Client: The target is a MarR family protein from Thalassoglobus: MKSEYSEFVDTLTALNRTSRQFISEQYSEWNAVSESAAVLLKLLANEGTEQWTQTKLAQEMCVSESSLCTLIERLRGEQLLHRERDAIDRRKTRLTLTPQGHLAAEQISLTDRKIEATLQKHLSNEAKISLVDACQSLLDACKKSQLDGDLTRRAA

The starting nanobody, numbered sequentially along its chain, is: QVQLVESGGGLVQAGGSLRLSCVVSGSDFSKYAYGWYRQAPGKQRELVAAITNLDLTYYVDSVKGRFTISKDNAKKTVYLQMNSLKPEDTADYFCNLFNVFRARNQVWGQGTQVTVSS

Modelled complex:
């Protein structure tokens, strides 16, 4: 019998690769939106995210701060968001969507609902809830392991 | 080469209605988003209404409930129905073709004047 570790890791890796490619293809019809751009635009459409530090935003997106900075500059150049320094703490940057940025985020969200409807044919609501819970547990475990490794290196 | 030609502007009394038309040629009409902008003398150009290729719409707050953007794919035409017009709606109105996700490749019409008298 093959190792359970091999099957689990292989399945998780294949799902991650395949789902990212599938989702990215749904956004690419207009030759304009990367997966990370879609995530950032949707996050900025939510109330309260303008209060987030760039560190927190990068953490929520699971990207480096330098990658986030590059992405912000690209979307600002596309006039989808504004960047300005906070009036109280000049080390902070506020990010807000332009009207076009809000339209872009809404169009992405509409596409996401179509993706979910397509996938709903293959999963019950119970299975979707269980999968989300399991994925969240794995994300938490990965973040804890990453944090522990960082503290070990810094403490050297 | 993409061209946009606006029509339907004119002089109208407050409370009246106008329908602006924007005929688009030289493009795949259904692929793009379209907007109506306006510019009053001495003011910045502002987005008034937009409709995306997925039929999502935007309206600036000052015109919500009074203006309606629509399009006809067969006629390759974008419309702005303007009801309950007010003197502050007086401006040059411009049709615009754009990609929702990009600042580049915007195409503008030459505009049509709307004047609302009190």
């Amino acid at each position: 019998m093959k190792s359970e570790y091999s099957e689990f890791v292989d399945t998780l890796t294949a799902l991650n690769r395949t789902s990212r490619q599938f989702i990215s293809e749904q956004y690419s019809e207009w030759n304009a939106v990367s997966e990370s751009a879609a995530v950032l635009l949707k996050l900025l459409a939510n109330e309260g995210t303008e209060q987030w530090t760039q560190t927190k935003l990068a953490q929520e997106m699971c990207v480096s701060e330098s990658s986030l900075c590059t992405l912000i500059e690209r979307l600002r150049g596309e006039q989808l968001l504004h960047r300005e320094r906070d009036a109280i703490d000049r080390r902070k940057t506020r990010l807000t969507l332009t009207p076009q940025g809000h339209l872009a985020a809404e169009q992405i969200s509409l596409t996401d609902r179509k993706i979910e409807a397509t996938l709903q044919k293959h999963l019950s609501n119970e299975a979707k809830i269980s999968l989300v819970d399991a994925c969240q547990s794995l994300l938490d475990a990965c973040k804890k392991s990453q944090l522990d490794g960082d503290l070990t290196r810094r403490a050297a | 080469q993409v061209q946009l030609v606006e029509s339907g502007g004119g002089l109208v009394q407050a409370g009246g209605s106008l329908r602006l038309s924007c005929v688009v040629s030289g493009s795949d009409f259904s692929k793009y988003a379209y907007g109506w902008y306006r510019q009053a003398p001495g003011k910045q150009r502002e987005l008034v209404a937009a409709i995306t290729n997925l039929d999502l719409t935007y309206y600036v707050d000052s015109v919500k409930g009074r203006f309606t953007i629509s399009k006809d794919n067969a006629k390759k035409t974008v419309y702005l129905q303007m009801n309950s017009l007010k003197p502050e709606d007086t401006a040059d109105y411009f049709c615009n073709l754009f990609n929702v996700f990009r600042a580049r490749n915007q195409v503008w019409g030459q505009g049509t004047q709307v004047t609302v008298s009190s």

Consultant: All the structures and outcomes here are computed predictions, with no experimental test behind them.

Client: What does p.Tyr58Trp do in the nanobody's CDR2 loop?

Consultant: Tyr58 rests against target Pro99 and Leu103. With tryptophan, the modelled interface is about the same. The larger ring only grazes Leu103, so its extra surface seems to go unused. The starting design remains the template, the best so far and the basis for the next variant.

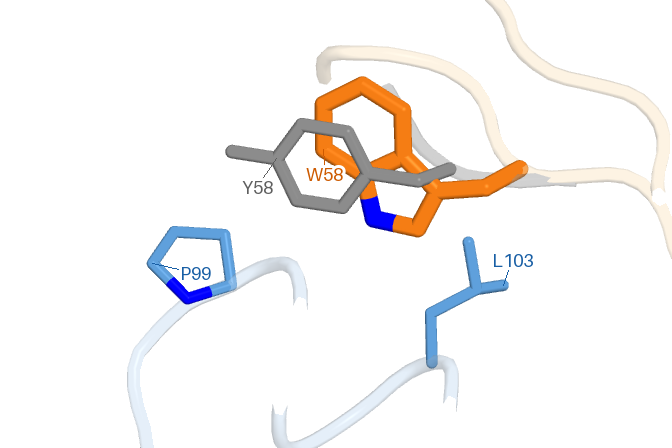
p.Tyr58Trp beside target Pro99 and Leu103, with the old side chain gray, the new one orange and target residues blue. Throughout, dashed lines are the polar contacts of just the one model drawn; some don't hold up in repeat predictions, and the text doesn't count them.

Client: How about p.Asn53Asp in CDR2 with p.Phe101Tyr in CDR3?

Consultant: Asn53 hydrogen-bonds to target Gln107, while Phe101 contacts target Trp30, Val33, Ala104 and Ile108. The modelled interface improves, and both substitutions enter the template. Asp53 keeps its bond and adds one to target Asn31. Tyr101 trades Trp30 for target Tyr27 and Asn31, while binder Tyr32 and Asn105 pick up Trp30. This variant alone cannot show which substitution helps.

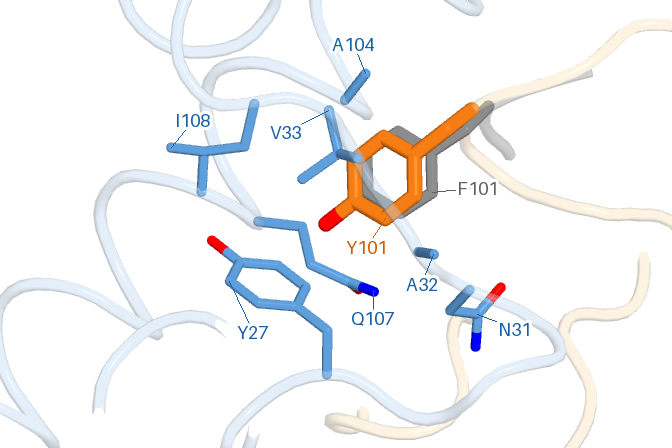
p.Phe101Tyr among target Tyr27, Asn31, Val33, Ala104 and Ile108.

Client: And reversing just one, with p.Tyr101Phe?

Consultant: Tyr101 lies between the target loop carrying Tyr27, Asn31 and Val33 and the helix carrying Ala104 and Ile108. Removing its hydroxyl leaves the modelled interface essentially level. Phenylalanine reaches all the same partners, suggesting that the ring is what matters and that Asp53 supplies the earlier gain. The template keeps Tyr101.

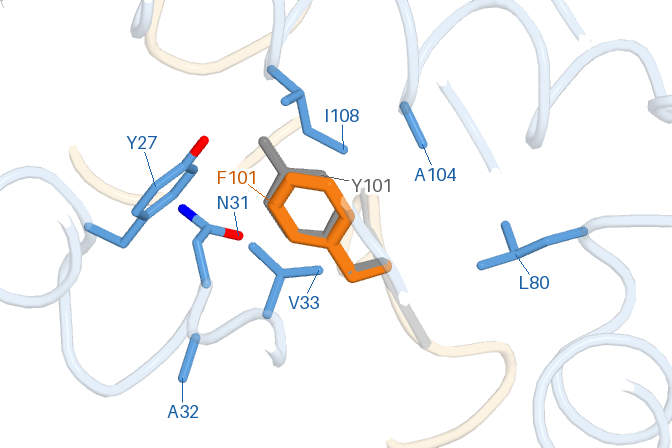
p.Tyr101Phe among target Tyr27, Asn31, Val33, Ala104 and Ile108.

Client: Further along CDR3, what about p.Ala103Pro?

Consultant: Ala103 touches target Glu78 and Gln79, and its backbone hydrogen-bonds to Glu78. Here the modelled interface improves, so proline joins the template. It contacts target Glu78, Leu80 and Gln100. Proline cannot donate a backbone hydrogen bond, but binder Arg104 now bonds to Glu78 through its own backbone. Two backbone bonds to Gln100 disappear; a stiffer, well-fitting loop may outweigh that loss.

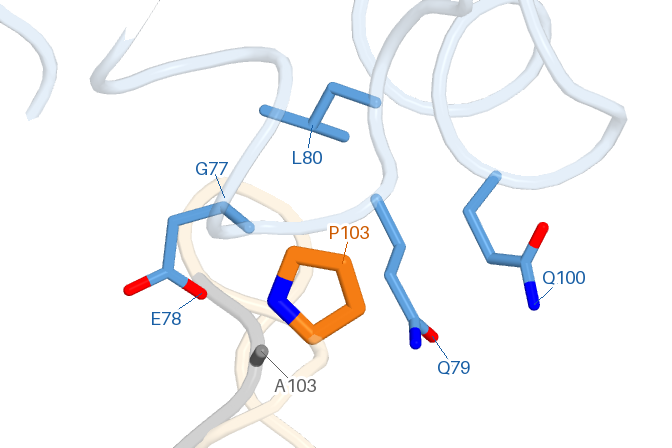
p.Ala103Pro beside target Glu78, Gln79, Leu80 and Gln100.

Client: What comes of combining p.Leu54Asp, p.Val100Leu and p.Asn105Tyr?

Consultant: Leu54 lies against target Gln107 and Leu110, Val100 against target Ala104 and Gln107, and Asn105 just brushes target Glu78. The modelled interface deteriorates sharply, and no reliable binding arrangement emerges. A charge beside Leu110 or crowding near Ala104 could be responsible, but the effects cannot be separated.

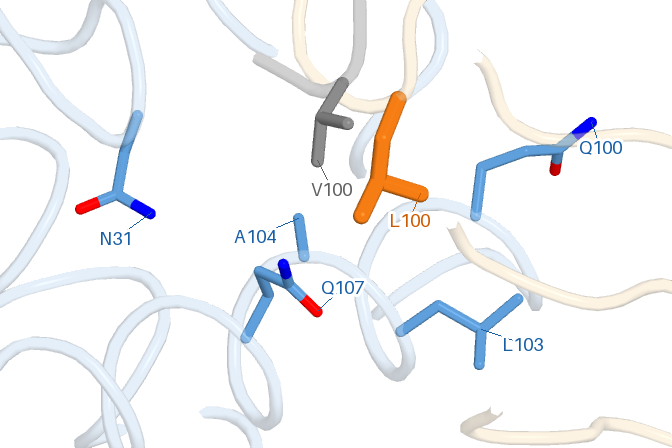
p.Val100Leu near target Leu103, Ala104 and Gln107.

Client: And p.Leu54Tyr with p.Phe98Val?

Consultant: Leu54 sits on target Gln107 and Leu110, whereas Phe98 in CDR3 scarcely reaches target Leu103. This pair makes the modelled interface deteriorate greatly. The nanobody cannot be placed with confidence, so there are no contacts to distinguish added bulk at one position from lost bulk at the other.

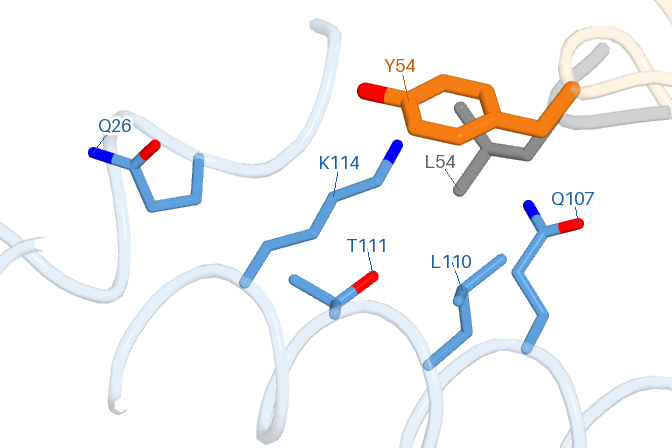
p.Leu54Tyr, overlaid on the template's pose, near target Gln107 and Leu110.

Client: What does p.Leu54Ala do by itself?

Consultant: It trims the side chain covering target Gln107 and Leu110, and the modelled interface deteriorates. Alanine hardly reaches either residue, and backbone hydrogen bonds from binder Lys31 and Arg104 also go. In this template, leucine's hydrophobic contact appears useful, and it stays.

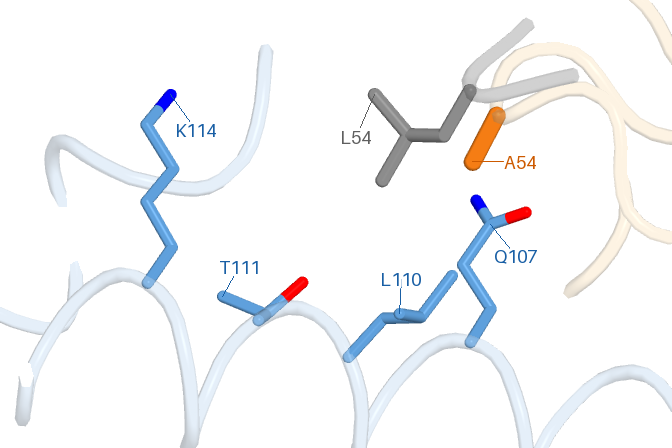
p.Leu54Ala facing target Gln107, Leu110, Thr111 and Lys114.

Client: How does a variant with p.Tyr32Phe, p.Tyr101Asp and p.Asn105His fare?

Consultant: Tyr32 in CDR1 contacts target Trp30, Tyr101 fills the space between the target's loop and helix, and Asn105 skims target Glu78. The modelled interface deteriorates severely, leaving no dependable pose. Putting a carboxylate into the ring's largely nonpolar site is a plausible cause, though the other substitutions may contribute.

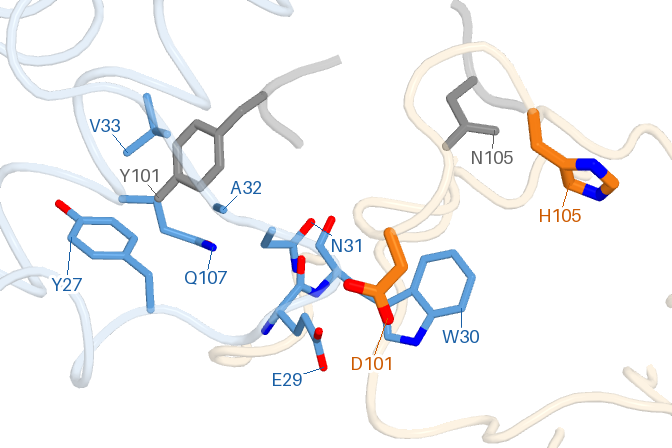
p.Tyr101Asp and p.Asn105His, overlaid on the template's pose, near target Tyr27, Trp30, Asn31 and Val33.

Client: What about p.Phe98Arg with p.Tyr101Ile?

Consultant: Phe98 has only a glancing contact with target Leu103, while Tyr101 spans target residues including Tyr27, Val33 and Ile108. Again the modelled interface deteriorates greatly, and the nanobody's placement is uncertain. Isoleucine is hydrophobic but may lack the ring's reach and flat shape; the new charge on Arg98 is another suspect.

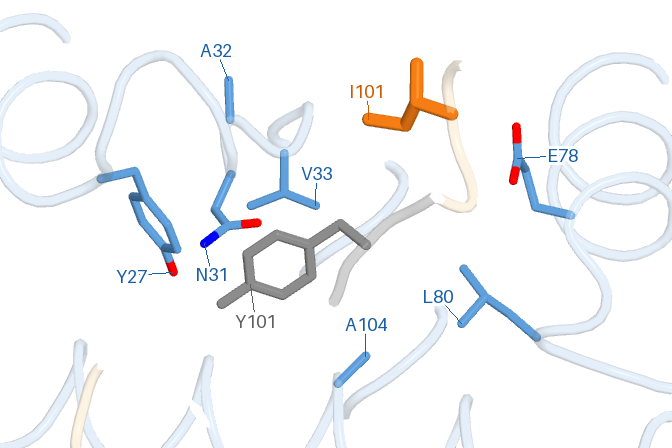
p.Tyr101Ile, overlaid on the template's pose, near target Tyr27, Val33 and Ala104.

Client: And p.Leu54Tyr alone?

Consultant: With only the leucine against target Gln107 and Leu110 replaced, the modelled interface deteriorates steeply. Tyrosine hydrogen-bonds to the backbone of target Gln26 and touches target Leu110, Thr111 and Lys114, but leaves Gln107. These contacts do not readily explain so large a decline; perhaps the ring is awkward to accommodate. It could suffice to explain the earlier result with p.Phe98Val.

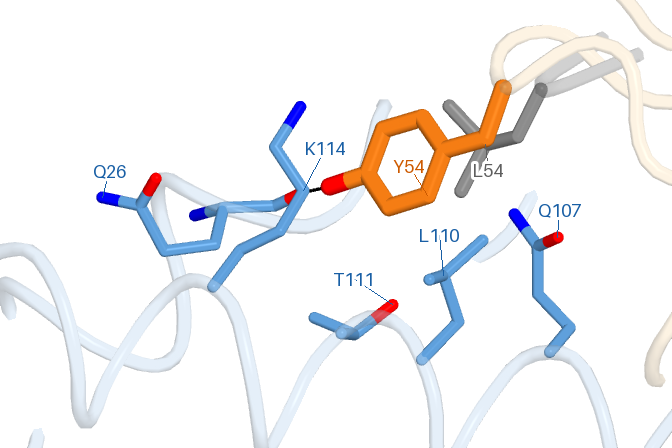
p.Leu54Tyr among target Gln26, Gln107, Leu110, Thr111 and Lys114.

Client: What happens with p.Val100His?

Consultant: Val100 nestles against the target helix at Ala104 and Gln107. This single substitution makes the modelled interface deteriorate drastically, with no trustworthy pose. The site probably suits a compact nonpolar side chain better than a larger, polar ring.

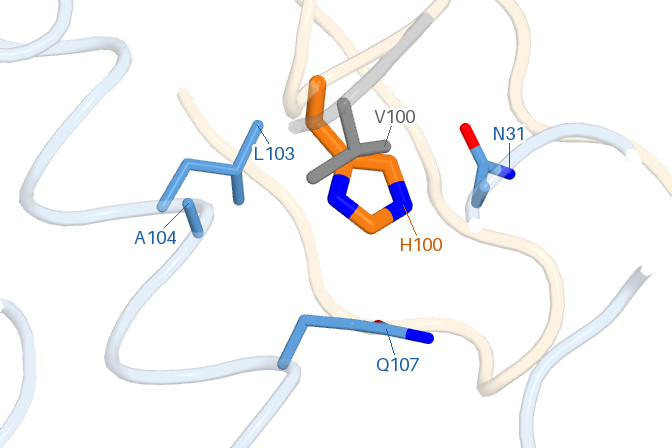
p.Val100His near target Asn31, Leu103, Ala104 and Gln107.

Client: Suppose p.Lys31Met, p.Thr52Arg and p.Leu56Lys come together?

Consultant: In CDR1, Lys31 touches target Trp30 and makes a backbone hydrogen bond to target Asn31. In CDR2, Thr52 contacts target Leu103 and bonds to Gln107, while Leu56 covers target Glu106, Gln107 and Leu110. The modelled interface deteriorates heavily, and no convincing arrangement is found. Two long, positive side chains may fit poorly against this helix, but no substitution is isolated.

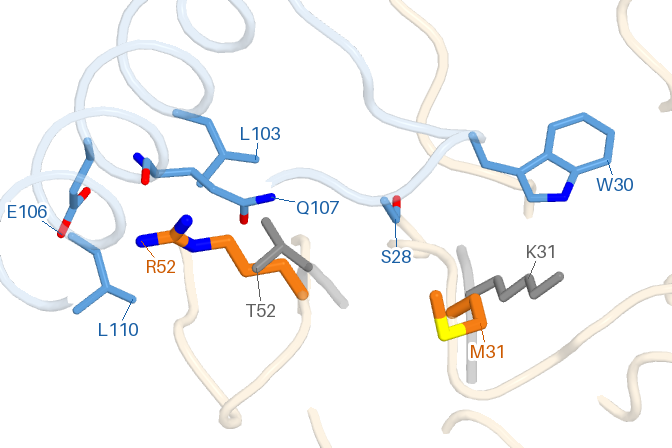
p.Thr52Arg and p.Lys31Met, overlaid on the template's pose, near target Trp30, Leu103 and Gln107.

Client: How does p.Tyr101His compare?

Consultant: Tyr101 contacts target Tyr27, Asn31, Val33, Ala104, Gln107 and Ile108. With histidine the modelled interface deteriorates, so tyrosine stays. The new ring keeps all those partners except Gln107 and adds a hydrogen bond to the Asn31 backbone. That bond apparently cannot compensate for a smaller, more polar ring.

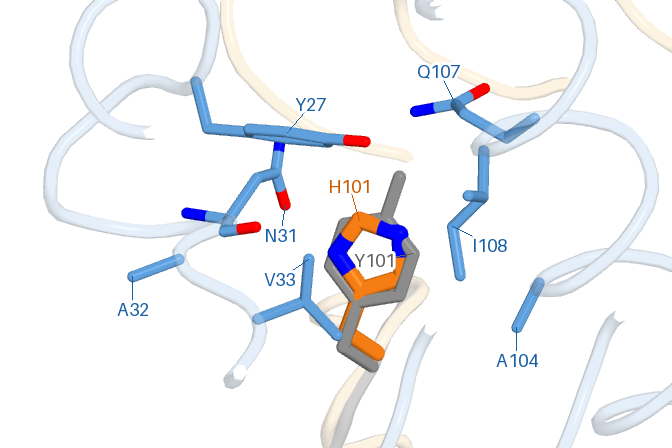
p.Tyr101His among target Tyr27, Asn31, Val33, Gln107 and Ile108.

Client: What about p.Leu54Ala together with p.Phe98Trp and p.Asn99Thr?

Consultant: Leu54 meets target Gln107 and Leu110, Phe98 grazes target Leu103, and Asn99 hydrogen-bonds to target Asn31 and the Trp30 backbone. The modelled interface improves, and all three pass into the template. Ala54 touches Gln107, Trp98 lies against target Gln100, and Thr99 only brushes Trp30 and Asn31. Binder Leu47, Tyr58 and Pro103 gain contacts with target Pro99, Leu103 and Gln79, respectively, while binder Lys31 and Asp53 lose their bonds to Asn31. Since p.Leu54Ala alone is unfavorable, the gain probably depends on one or both CDR3 substitutions.

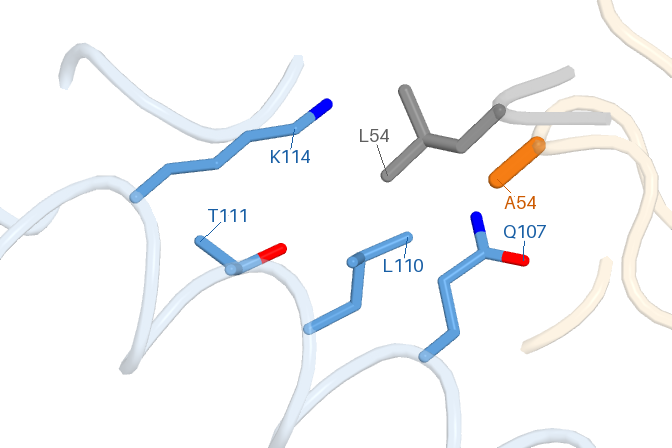
p.Leu54Ala beside target Gln107 and Leu110.

Client: From there, what do p.Lys31Arg and p.Tyr101Val do?

Consultant: Lys31 leans on target Trp30, and Tyr101 still bridges the target's loop and helix. The modelled interface deteriorates by a wide margin. The nanobody shifts, with Arg31 hardly reaching Trp30 and Val101 only skimming target Ala32, Val33 and Glu78. Losing the aromatic anchor is the likelier cause, though arginine may share the blame.

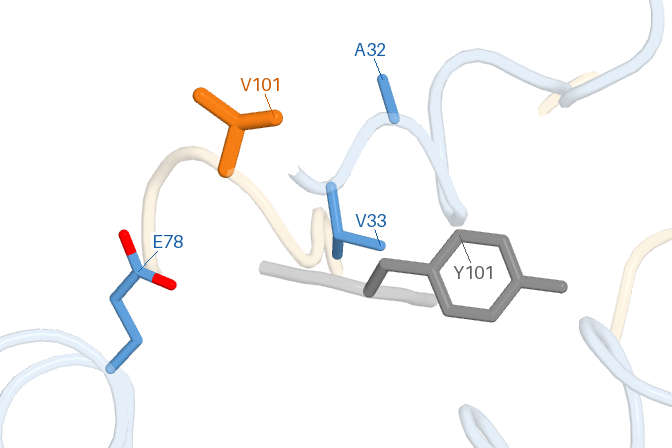
p.Tyr101Val near target Ala32, Val33 and Glu78, with the template overlaid on the variant's pose.

Client: And p.Thr99Ser with p.Gln106Glu, both in CDR3?

Consultant: Thr99 lightly touches target Trp30 and Asn31, and binder Gln106 hydrogen-bonds to target Gln79. The modelled interface deteriorates with this pair. Serine retains only a faint contact with Asn31, and the glutamate has no steady partner. The lost bond may matter, as may a negative charge in the vicinity of target Glu78.

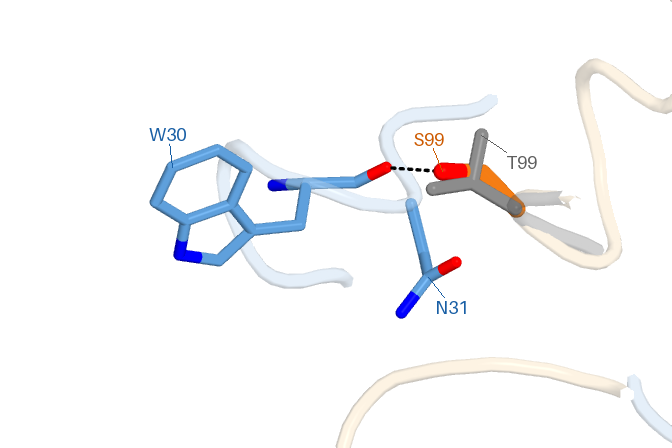
p.Thr99Ser beside target Trp30 and Asn31.

Client: What follows from p.Asp53Thr, p.Leu56Asn and p.Val100Ser?

Consultant: All three original residues meet target Gln107, Asp53 through a hydrogen bond; Leu56 also touches target Glu106, and Val100 target Ala104. The modelled interface deteriorates sharply, with no reliable placement. Stripping nonpolar surface while changing a hydrogen-bonding partner probably undermines the fit along this helix, though the individual shares are unknown.

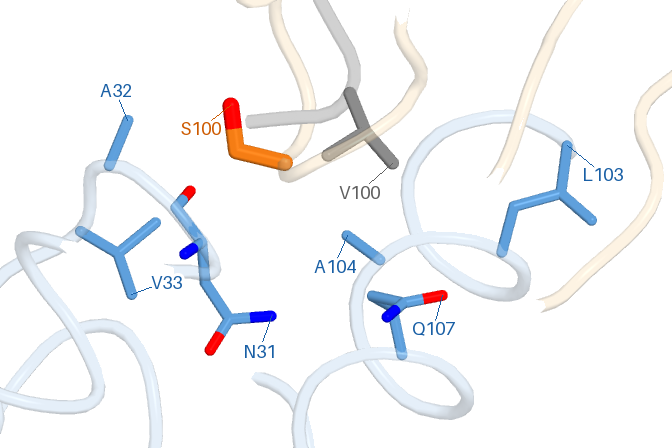
p.Val100Ser near target Asn31, Ala104 and Gln107.

Client: What does p.Thr99Leu change?

Consultant: Thr99 makes only marginal contact with target Trp30 and Asn31. With leucine, the modelled interface holds roughly steady. The longer side chain settles against both residues without evident benefit, so the template keeps threonine.

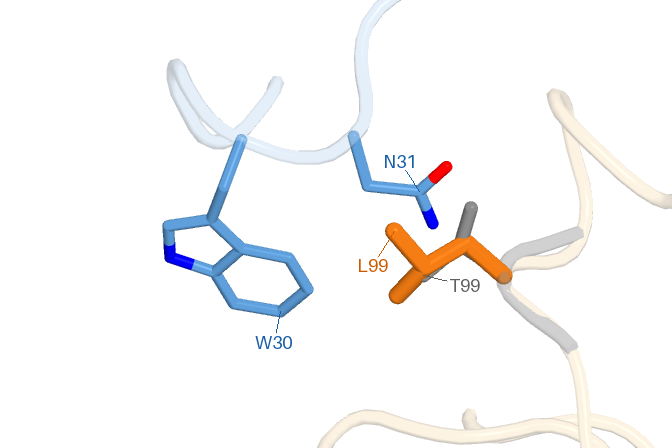
p.Thr99Leu beside target Trp30 and Asn31.

Client: Which design is best overall?

Consultant: The one carrying p.Asn53Asp, p.Leu54Ala, p.Phe98Trp, p.Asn99Thr, p.Phe101Tyr and p.Ala103Pro. Its modelled interface improves greatly on the starting one and is predicted with confidence. Its sequence is: QVQLVESGGGLVQAGGSLRLSCVVSGSDFSKYAYGWYRQAPGKQRELVAAITDADLTYYVDSVKGRFTISKDNAKKTVYLQMNSLKPEDTADYFCNLWTVYRPRNQVWGQGTQVTVSS

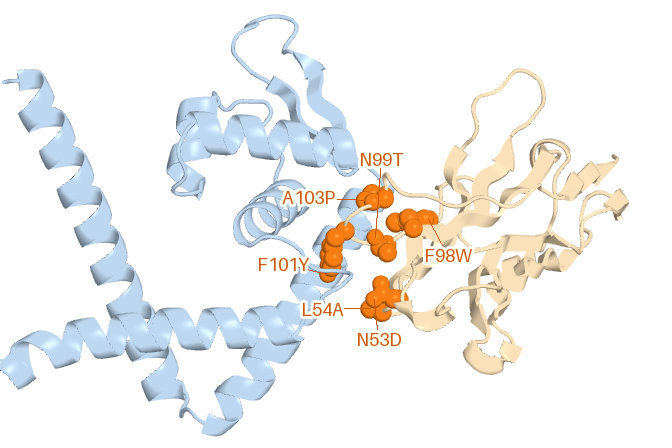
The whole final complex, with the target pale blue, the binder pale orange and side chains that differ from the start as orange spheres.

Client: So what does this target want from a binder?

Consultant: The predictions favor tyrosine or phenylalanine at binder position 101, between the target's Tyr27 to Val33 stretch and the helix bearing Ala104 and Ile108, with compact Val100 beside it. Along that helix, they favor binder Thr52 and Asp53 hydrogen-bonding to target Gln107, flanked by packing from binder Leu56 and Tyr58. Around target Glu78 and Gln79, they favor binder Pro103, accompanied in the best design by an Arg102 salt bridge, an Arg104 backbone bond and a Gln106 hydrogen bond. Binder Ala54, Trp98 and Thr99 are supported only as a set, though position 99 also accepts leucine.

They argue against tyrosine at binder position 54, histidine at 100 or 101, and trimming Leu54 on its own. Nonaromatic residues at 101 and long positive side chains at 52 and 56 also look unfavorable, although these appear only in combined variants. Extra contacts alone are a poor guide: the predicted fit seems to depend more on matching each site's size and polarity.